Designing a nanobody against an antibiotic biosynthesis monooxygenase

The target is an antibiotic biosynthesis monooxygenase from Rhodobacterales, or possibly one domain of it: MYVVTVSLTAVAGRAAELRAVLAENAARSVADEPGCRRFDVCETEGAPGRFFLYELYDDRAAFDSHLATPHYAVFRDRSAALVQDKEVQTHVLDPR

The starting binder is a nanobody of 124 residues: QVQLVESGGGLVQAGDSLTLSCAASGRTFLIDAMGWFRQHPGKEREFVASIIRVTGSTYYADSVKGRFTISRDDVKNMVYLQMNSLKPEDTAVYYCAADRFPTIGRRSDEYDYWGQGTQVTVSS

Predicted complex (target, then binder):
């Protein structure tokens, strides 16, 4: 399985807006994408406005499909002015 | 935060090859998509090619498929466009673009950062 992790820092004063946009994208991703198994949105303890996303997909093609969805396009448009910093990483989930 | 500088443009003849380079500097770890657009005189910028940083997935406009190749060098923070079998119709200003989000990247409004452009002229 394919894992995507994202760290985001909201623009000062915009954390509540970013939280809402992240939550909507997460909910739509799980609901509408057969290849999205999990999409967790975390706010970092002790660091208001800092978020961590854990996204789980069937494979890389499923993540590529996520990027083509209408709800991802909405997320990208609404979040463009809300995000100060972002880091994206990809991983292969260790079988257990 | 991110600066993009294109190089490698010039005047060539139809059938020639040319390699464009784009050097990214500044906070380059923020970039998750890079691409090339081109602008013909009097027209809007059109998509040429893109690459998603974290997956390596590439996308091409139909008009350049099989002739152009996008690639990157993560160590040097460079993106390249290899242009083969050039045609007079490929004459344009070529722009490097980058964005902080992973994106398929076919539309110009998906990119926040832009280079100054490099002229490619293909004579018949």
């Amino acid at each position: 399985m394919y894992v995507v992790t994202v760290s985001l820092t909201a623009v000062a004063g915009r954390a509540a807006e970013l939280r809402a946009v992240l939550a909507e994208n997460a909910a739509r991703s799980v609901a509408d994408e057969p290849g999205c198994r999990r999409f967790d949105v975390c706010e970092t303890e002790g660091a208001p406005g800092r978020f961590f996303l854990y996204e789980l997909y069937d494979d890389r093609a499923a993540f590529d499909s996520h990027l083509a969805t209408p709800h991802y396009a909405v997320f990208r448009d609404r979040s463009a002015a809300l995000v100060q910093d972002k880091e994206v990483q990809t991983h292969v989930l260790d079988p257990r | 935060q991110v600066q993009l500088v294109e190089s490698g443009g010039g005047l060539v003849q139809a059938g020639d090859s040319l390699t464009l380079s784009c050097a990214a500097s500044g906070r380059t770890f923020l970039i998750d998509a890079m691409g090339w657009f081109r602008q013909h005189p009097g027209k809007e910028r059109e998509f040429v090619a893109s690459i998603i940083r974290v997956t390596g997935s590439t996308y091409y406009a139909d008009s350049v498929k099989g002739r152009f190749t996008i690639s990157r060098d993560d160590v040097k923070n460079m993106v390249y466009l290899q242009m083969n079998s050039l045609k007079p119709e490929d004459t344009a200003v070529y722009y490097c673009a980058a964005d902080r989000f992973p994106t398929i990247g076919r539309r110009s409004d998906e990119y926040d950062y832009w280079g100054q452009g490099t002229q490619v002229t293909v004579s018949s």

The target site has a helical side, including Arg60, Phe63, Asp64, Leu67, Tyr72, Phe75 and Arg76, and a strand side, including Tyr2, Val6, Leu8, Asp85, Lys86, Val88 and Thr90. The nanobody faces it with three loops, CDR1, CDR2 and CDR3. Numbering runs sequentially along each chain and follows no antibody scheme.

All structures and outcomes here are computed, and none has been checked by experiment. Each variant makes replacements in the current lead, the best binder so far, beginning with the starting nanobody.

Problem. If the binder carries T55V/R100V, does its predicted binding get stronger?

Solution. No, it is predicted to weaken greatly. In the current lead, Thr55 of CDR2 rests against target Arg60 and Phe63, while Arg100 of CDR3 hydrogen-bonds to the backbone of target Ala80 and Val83. Valine has neither threonine's hydroxyl nor arginine's reach. Either loss could matter, but the variant cannot be placed reliably on the target.

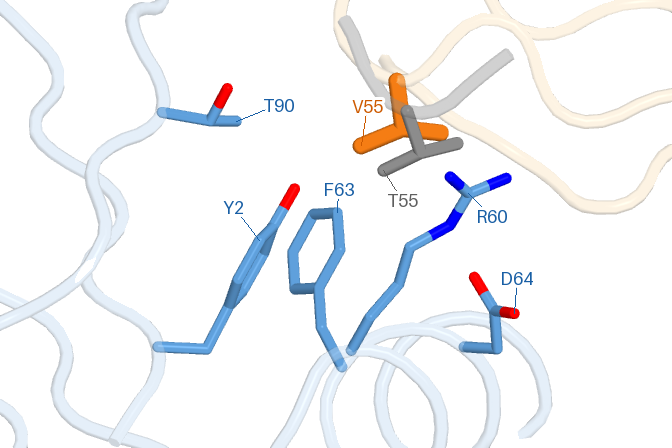
T55V near target Arg60 and Phe63, with the old side chain in gray, the new one in orange and target residues in blue. Throughout, dashed lines are the polar contacts of just the one model drawn; the text follows the consensus of the predictions, so the two can differ.

Problem. Does Y59R/F101Y leave predicted binding increased, decreased or unchanged?

Solution. Decreased. Binder Tyr59 only grazes target Asp64, whereas binder Phe101 nestles among target Phe75, Arg76, Val83 and Lys86. An added hydroxyl may be unwelcome in that partly nonpolar pocket, though with no dependable model of the complex, neither replacement can be singled out.

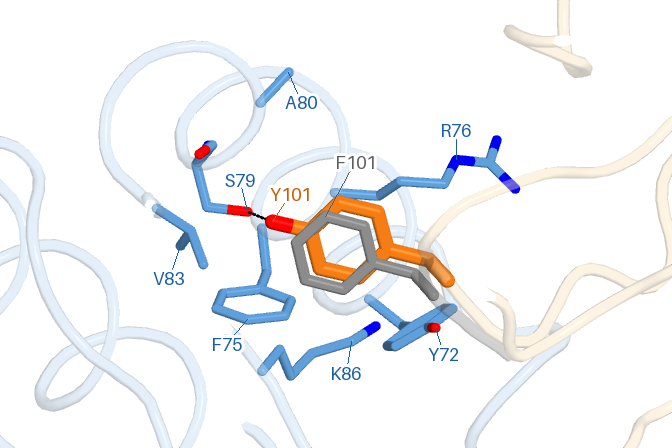
F101Y among target Phe75, Arg76, Val83 and Lys86.

Problem. Where does the T55F/E110G variant land relative to the current lead?

Solution. Far below it in the predictions, with its position on the target unresolved. Phenylalanine may be too bulky for the spot beside target Arg60 and Phe63. Glycine, meanwhile, removes the binder's Glu110 side chain, which lies against target Arg76, and may loosen CDR3.

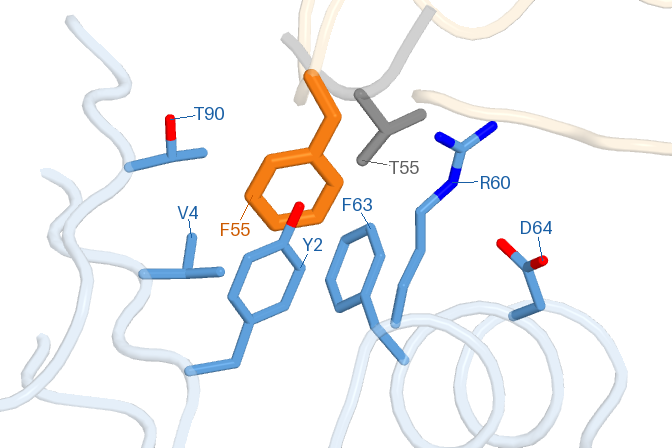
T55F beside target Tyr2, Arg60 and Phe63.

Problem. Does V54P/F101W undermine what the current lead already does well?

Solution. No, it builds on it, and predicted binding improves. Binder Val54 touches target Val88 and Thr90; proline keeps the Val88 contact and makes a backbone hydrogen bond with Thr90. Binder Trp101 retains target Phe75, Arg76 and Lys86 and trades Val83 for Leu8, while binder Thr55 gains target Tyr2. A stiffer CDR2 and a larger ring in the pocket may both help. The pair is carried forward.

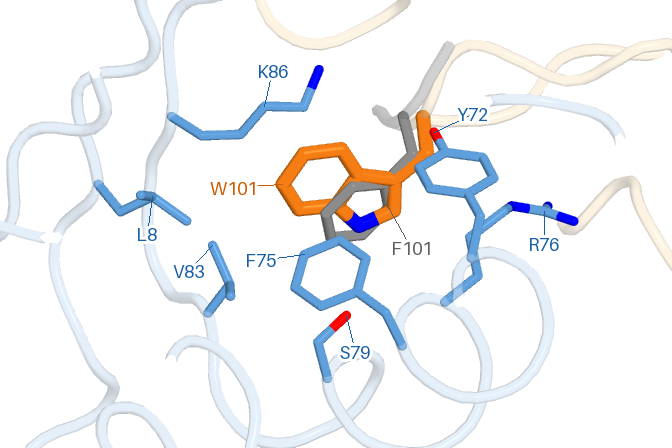
F101W among target Leu8, Phe75, Arg76 and Lys86.

Problem. With R100T/P102W, is the binder expected to hold the target more tightly?

Solution. No, its predicted hold is much weaker, and no convincing complex emerges. Threonine is probably too short for the bonds from binder Arg100 to the backbone of target Ala80 and Val83. Binder Pro102 sits against target Leu67 with a backbone hydrogen bond to Tyr72, an arrangement tryptophan could crowd.

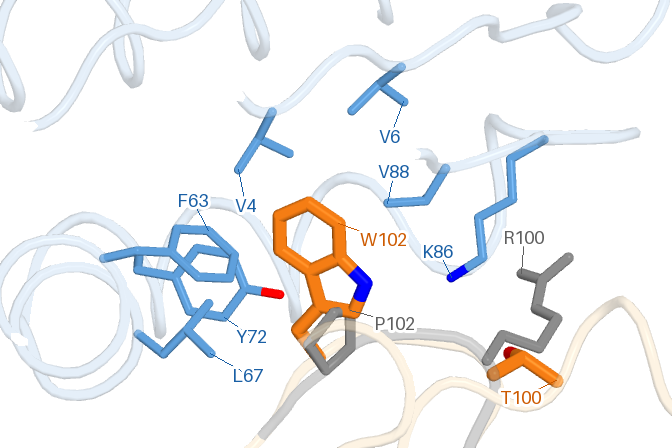
R100T/P102W near target Leu67, Tyr72, Lys86 and Val88.

Problem. Is predicted binding increased, decreased or unchanged by R100W/P102V?

Solution. Decreased, and sharply. The same CDR3 contacts are at stake, and again the new ones cannot be established. These positions flank binder Trp101, so arginine and proline may help present its ring to the pocket.

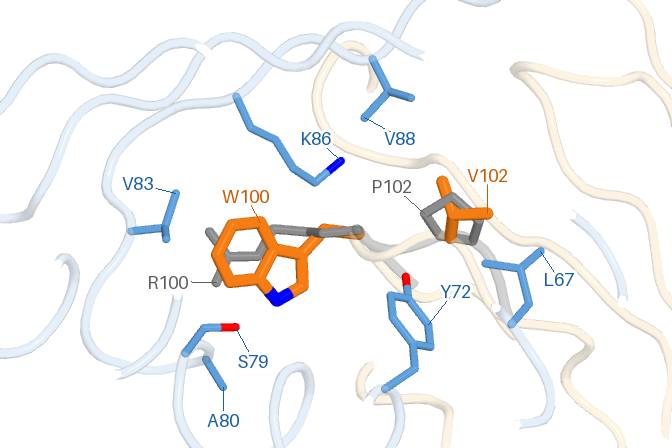
R100W/P102V near target Leu67, Tyr72, Ala80 and Val83.

Problem. Where does D32Q/D99Y stand against the current lead?

Solution. Far below it in predicted binding. Asp32 of CDR1 forms a salt bridge with target Lys86 and touches Val88, while Asp99 of CDR3 pairs with target Arg76. Both replacements remove a negative charge facing a positive one, a plausible reason why the variant finds no settled placement.

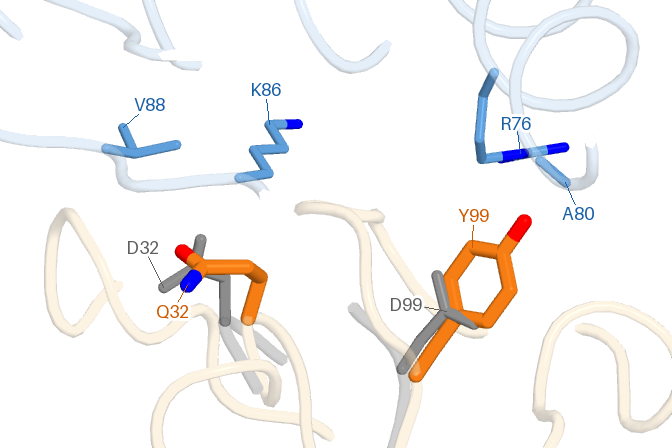
D32Q/D99Y near target Arg76, Lys86 and Val88.

Problem. Does D99E undercut the strengths of the current lead?

Solution. No, it improves the predicted interface and is kept. Binder Glu99 preserves the salt bridge with target Arg76. Binder Trp101 now also reaches target Val6 and Val88, although binder Ile104 eases off target Ala68 and binder Glu110 loses a backbone hydrogen bond with Arg76. The longer acid may let the loop settle further into the pocket while keeping its charge partner.

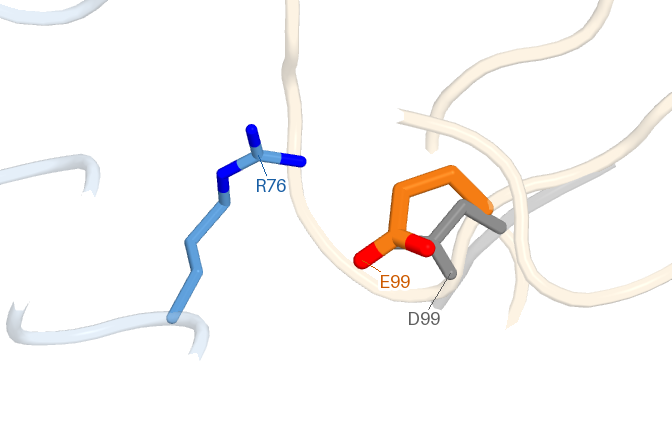
D99E beside target Arg76.

Problem. If the binder carries R53V/I104R, does its modelled binding strengthen?

Solution. No, it weakens instead. Neither arginine nor valine at binder position 53 has a lasting target contact. Binder Ile104 only brushes target Asp64 and Ala68, and arginine leans more firmly on Ala68. However, binder Trp101 loses target Val88, which may outweigh that gain.

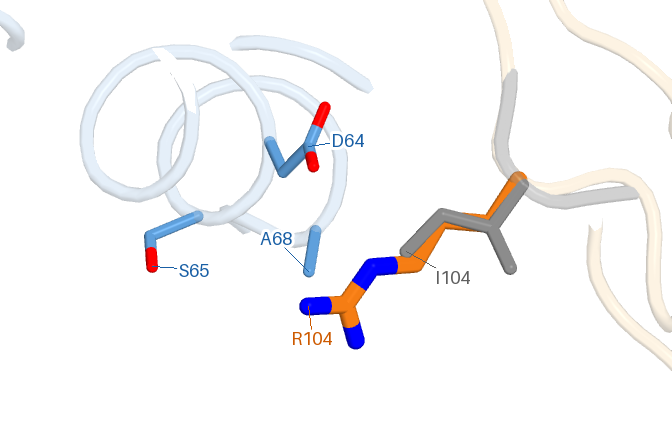
I104R near target Asp64, Ser65 and Ala68.

Problem. Does T55D/E110R increase predicted binding, decrease it or leave it unchanged?

Solution. It decreases it greatly, leaving no trustworthy bound structure. In the current lead, Glu110 forms a salt bridge with target Arg76, so arginine would turn attraction into repulsion. Aspartate at binder position 55 would also bring a charge against target Phe63. Both may contribute.

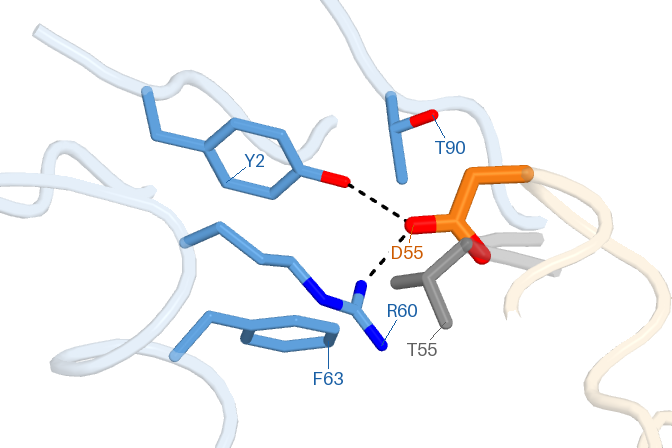
T55D beside target Tyr2, Arg60 and Phe63.

Problem. Where does I104R alone land relative to the current lead?

Solution. Below it, by prediction. Binder Arg104 lies against target Asp64 and Leu67, where isoleucine makes only glancing contact with the helix. An arginine near an aspartate looks attractive, so the contacts do not explain the decline.

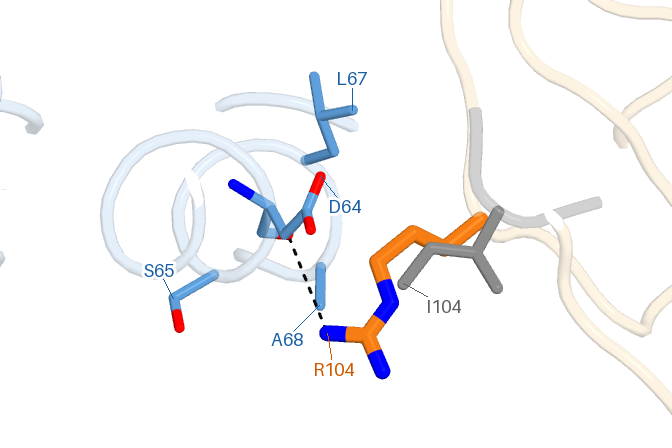
I104R near target Asp64, Leu67 and Ala68.

Problem. Does I104R/R106L undermine what the current lead does well?

Solution. No, it is predicted to bind better and becomes the current lead. In place of isoleucine's light touch, binder Arg104 hydrogen-bonds to the backbone of target Asp64 and rests on Ala68. Binder Arg53 also gains a bond to the backbone of target Val88. Since I104R alone does worse, R106L makes the difference in this setting, yet neither residue at 106 steadily contacts the target. The effect is presumably indirect, perhaps relieving repulsion between nearby CDR3 arginines.

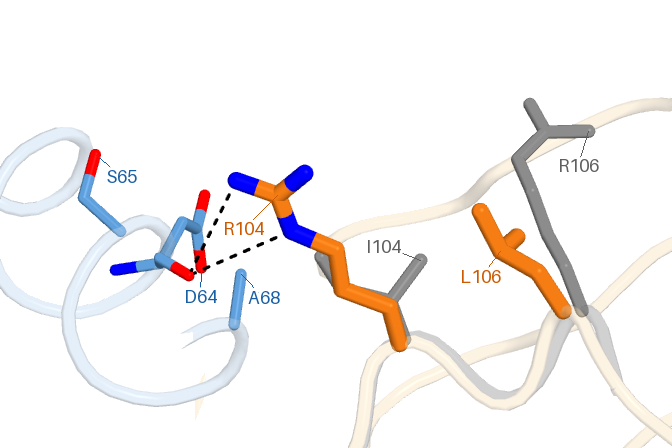
I104R/R106L with target Asp64, Ser65 and Ala68.

Problem. Would R53S/Y59N make predicted binding stronger?

Solution. No, it makes it far weaker. Binder Ser53 gives up arginine's bond to the backbone of target Val88, and binder Asn59 loses tyrosine's faint contact with target Asp64. The bond from binder Arg104 to the Asp64 backbone also disappears, suggesting that CDR2 helps position CDR3.

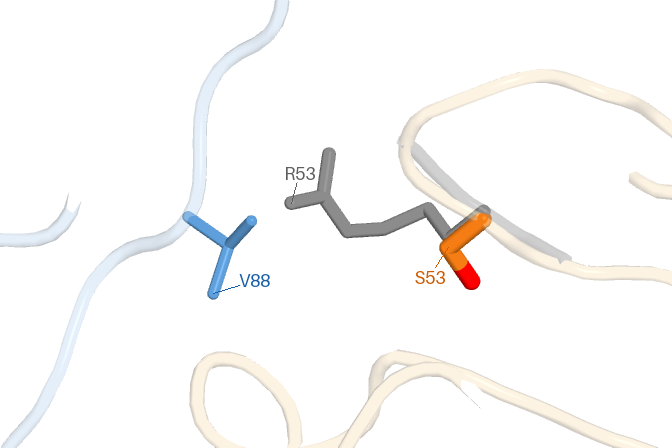
R53S near target Val88.

Problem. With F29H/T103I, is computed binding increased, decreased or unchanged?

Solution. Increased, and both replacements are carried forward. In CDR1, Phe29 merely lies against target Asp85, whereas histidine hydrogen-bonds to it. Binder Thr103 skims target Leu67 and Arg76, whereas isoleucine presses against Arg76, plausibly along its nonpolar stem. Binder Tyr59 also gains a hydrogen bond to target Asp64. The credit cannot be divided between the replacements.

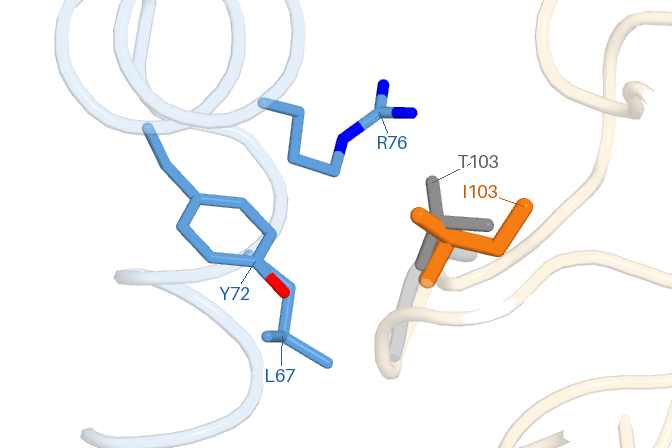
T103I near target Leu67, Tyr72 and Arg76.

Problem. Where does P54G/R104N rank beside the current lead?

Solution. Far below it in the predictions, without a reliable binding geometry. Glycine may slacken CDR2 where proline meets target Val88 and Thr90. Asparagine may be too short to reproduce arginine's contacts with target Asp64 and Ala68.

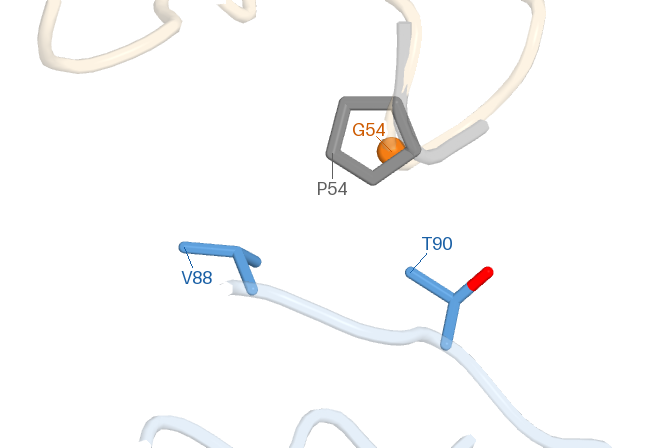
P54G, laid onto the earlier design's pose, near target Val88 and Thr90.

Problem. Does Y59K/E110P compromise what the current lead achieves?

Solution. Yes, predicted binding suffers badly. Binder Lys59 loses tyrosine's hydrogen bond to target Asp64, despite its complementary charge, and binder Pro110 reduces the salt bridge with target Arg76 to a marginal touch. Binder Thr55 also loses target Tyr2. New contacts from binder Arg100 and Arg104 to target Ala80 and Leu67, respectively, apparently cannot compensate.

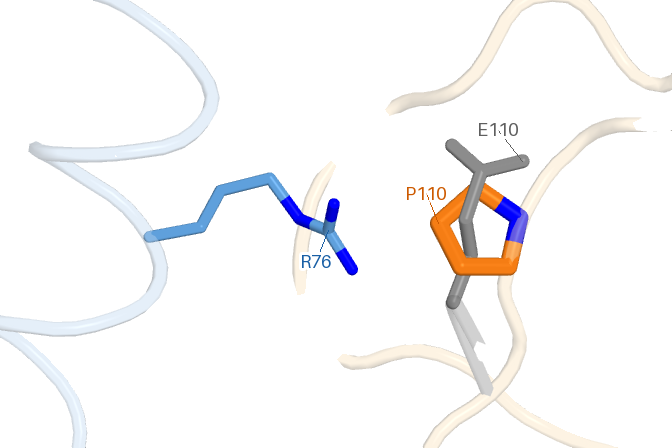
E110P beside target Arg76.

Problem. If the binder carries R27K/P54I, is stronger binding expected?

Solution. No, weaker binding is expected. Binder Arg27 forms a salt bridge with target Asp85 and bonds to the backbone of Gln84; lysine sustains neither, perhaps because it lacks arginine's broad hydrogen-bonding head. Binder Ile54 keeps proline's contacts and adds packing against target Phe63 and Thr90. Binder Arg104 gains a salt bridge with target Asp64, while binder Thr55 loses target Tyr2. Added contacts evidently do not guarantee a better design.

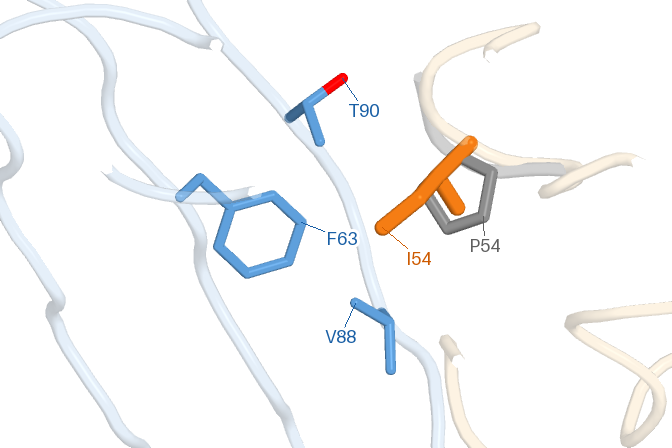
P54I among target Phe63, Val88 and Thr90.

Problem. Does P102F/R104Y raise predicted binding, lower it or leave it alone?

Solution. It lowers it steeply, and the variant's placement is uncertain. Binder Pro102 fits against target Leu67 and Val88, and binder Arg104 bonds to the backbone of target Asp64. Aromatic rings here may crowd the helix or reshape CDR3.

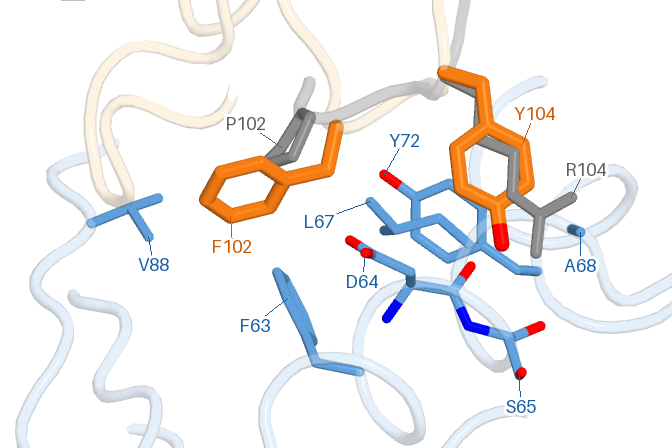
P102F/R104Y near target Asp64, Leu67, Ala68, Tyr72 and Val88.

Problem. Where does the I52E/R100E variant land relative to the current lead?

Solution. Below it in predicted binding. Binder Ile52 hardly reaches target Asp64 and Leu67, but glutamate puts a negative charge close to Asp64, and binder Tyr59 loses its bond to that residue. Repulsion is a likely contributor. Binder Glu100 keeps the backbone hydrogen bond with target Lys86, though its reversed charge may carry a cost too.

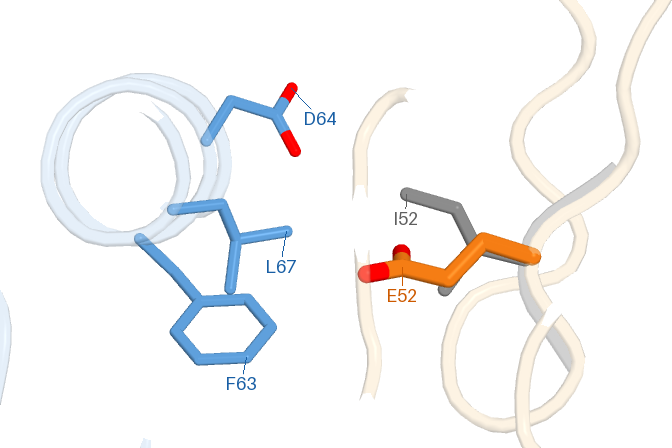
I52E near target Phe63, Asp64 and Leu67.

The best design overall carries F29H/V54P/D99E/F101W/T103I/I104R/R106L. It has a confidently modelled interface and is predicted to bind far better than the starting nanobody: QVQLVESGGGLVQAGDSLTLSCAASGRTHLIDAMGWFRQHPGKEREFVASIIRPTGSTYYADSVKGRFTISRDDVKNMVYLQMNSLKPEDTAVYYCAAERWPIRGLRSDEYDYWGQGTQVTVSS

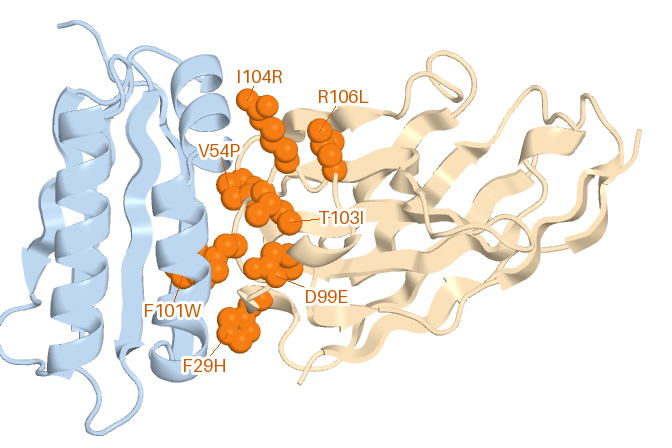
The whole final complex, with the target in pale blue, the binder in pale orange and side chains that differ from the start as orange spheres.

What, then, does this target want? The predictions favor a large aromatic at binder position 101, where tryptophan reaches target Val6, Leu8, Phe75 and Val88, with Arg100, a compact Pro102 and a nonpolar Ile103 alongside it in CDR3. Around that center they favor binder acids facing target bases: Asp32 for Lys86, and Glu99 and Glu110 for Arg76.

Along the target strand from Gln84 to Thr90, they favor the hydrogen-bonding side chains of binder Arg27, His29 and Arg53, with a rigid Pro54. On the helical side, they favor a small, neutral Thr55 and a hydrogen-bonding Tyr59 in the binder, and Arg104 only when accompanied by Leu106.

The predictions disfavor variants that remove those acids, put bulky rings at binder positions 55 or 102, shorten the contacting arginines or place a negative charge near target Asp64. Most replacements come in pairs, so these preferences are firmer for the combinations than for any one residue.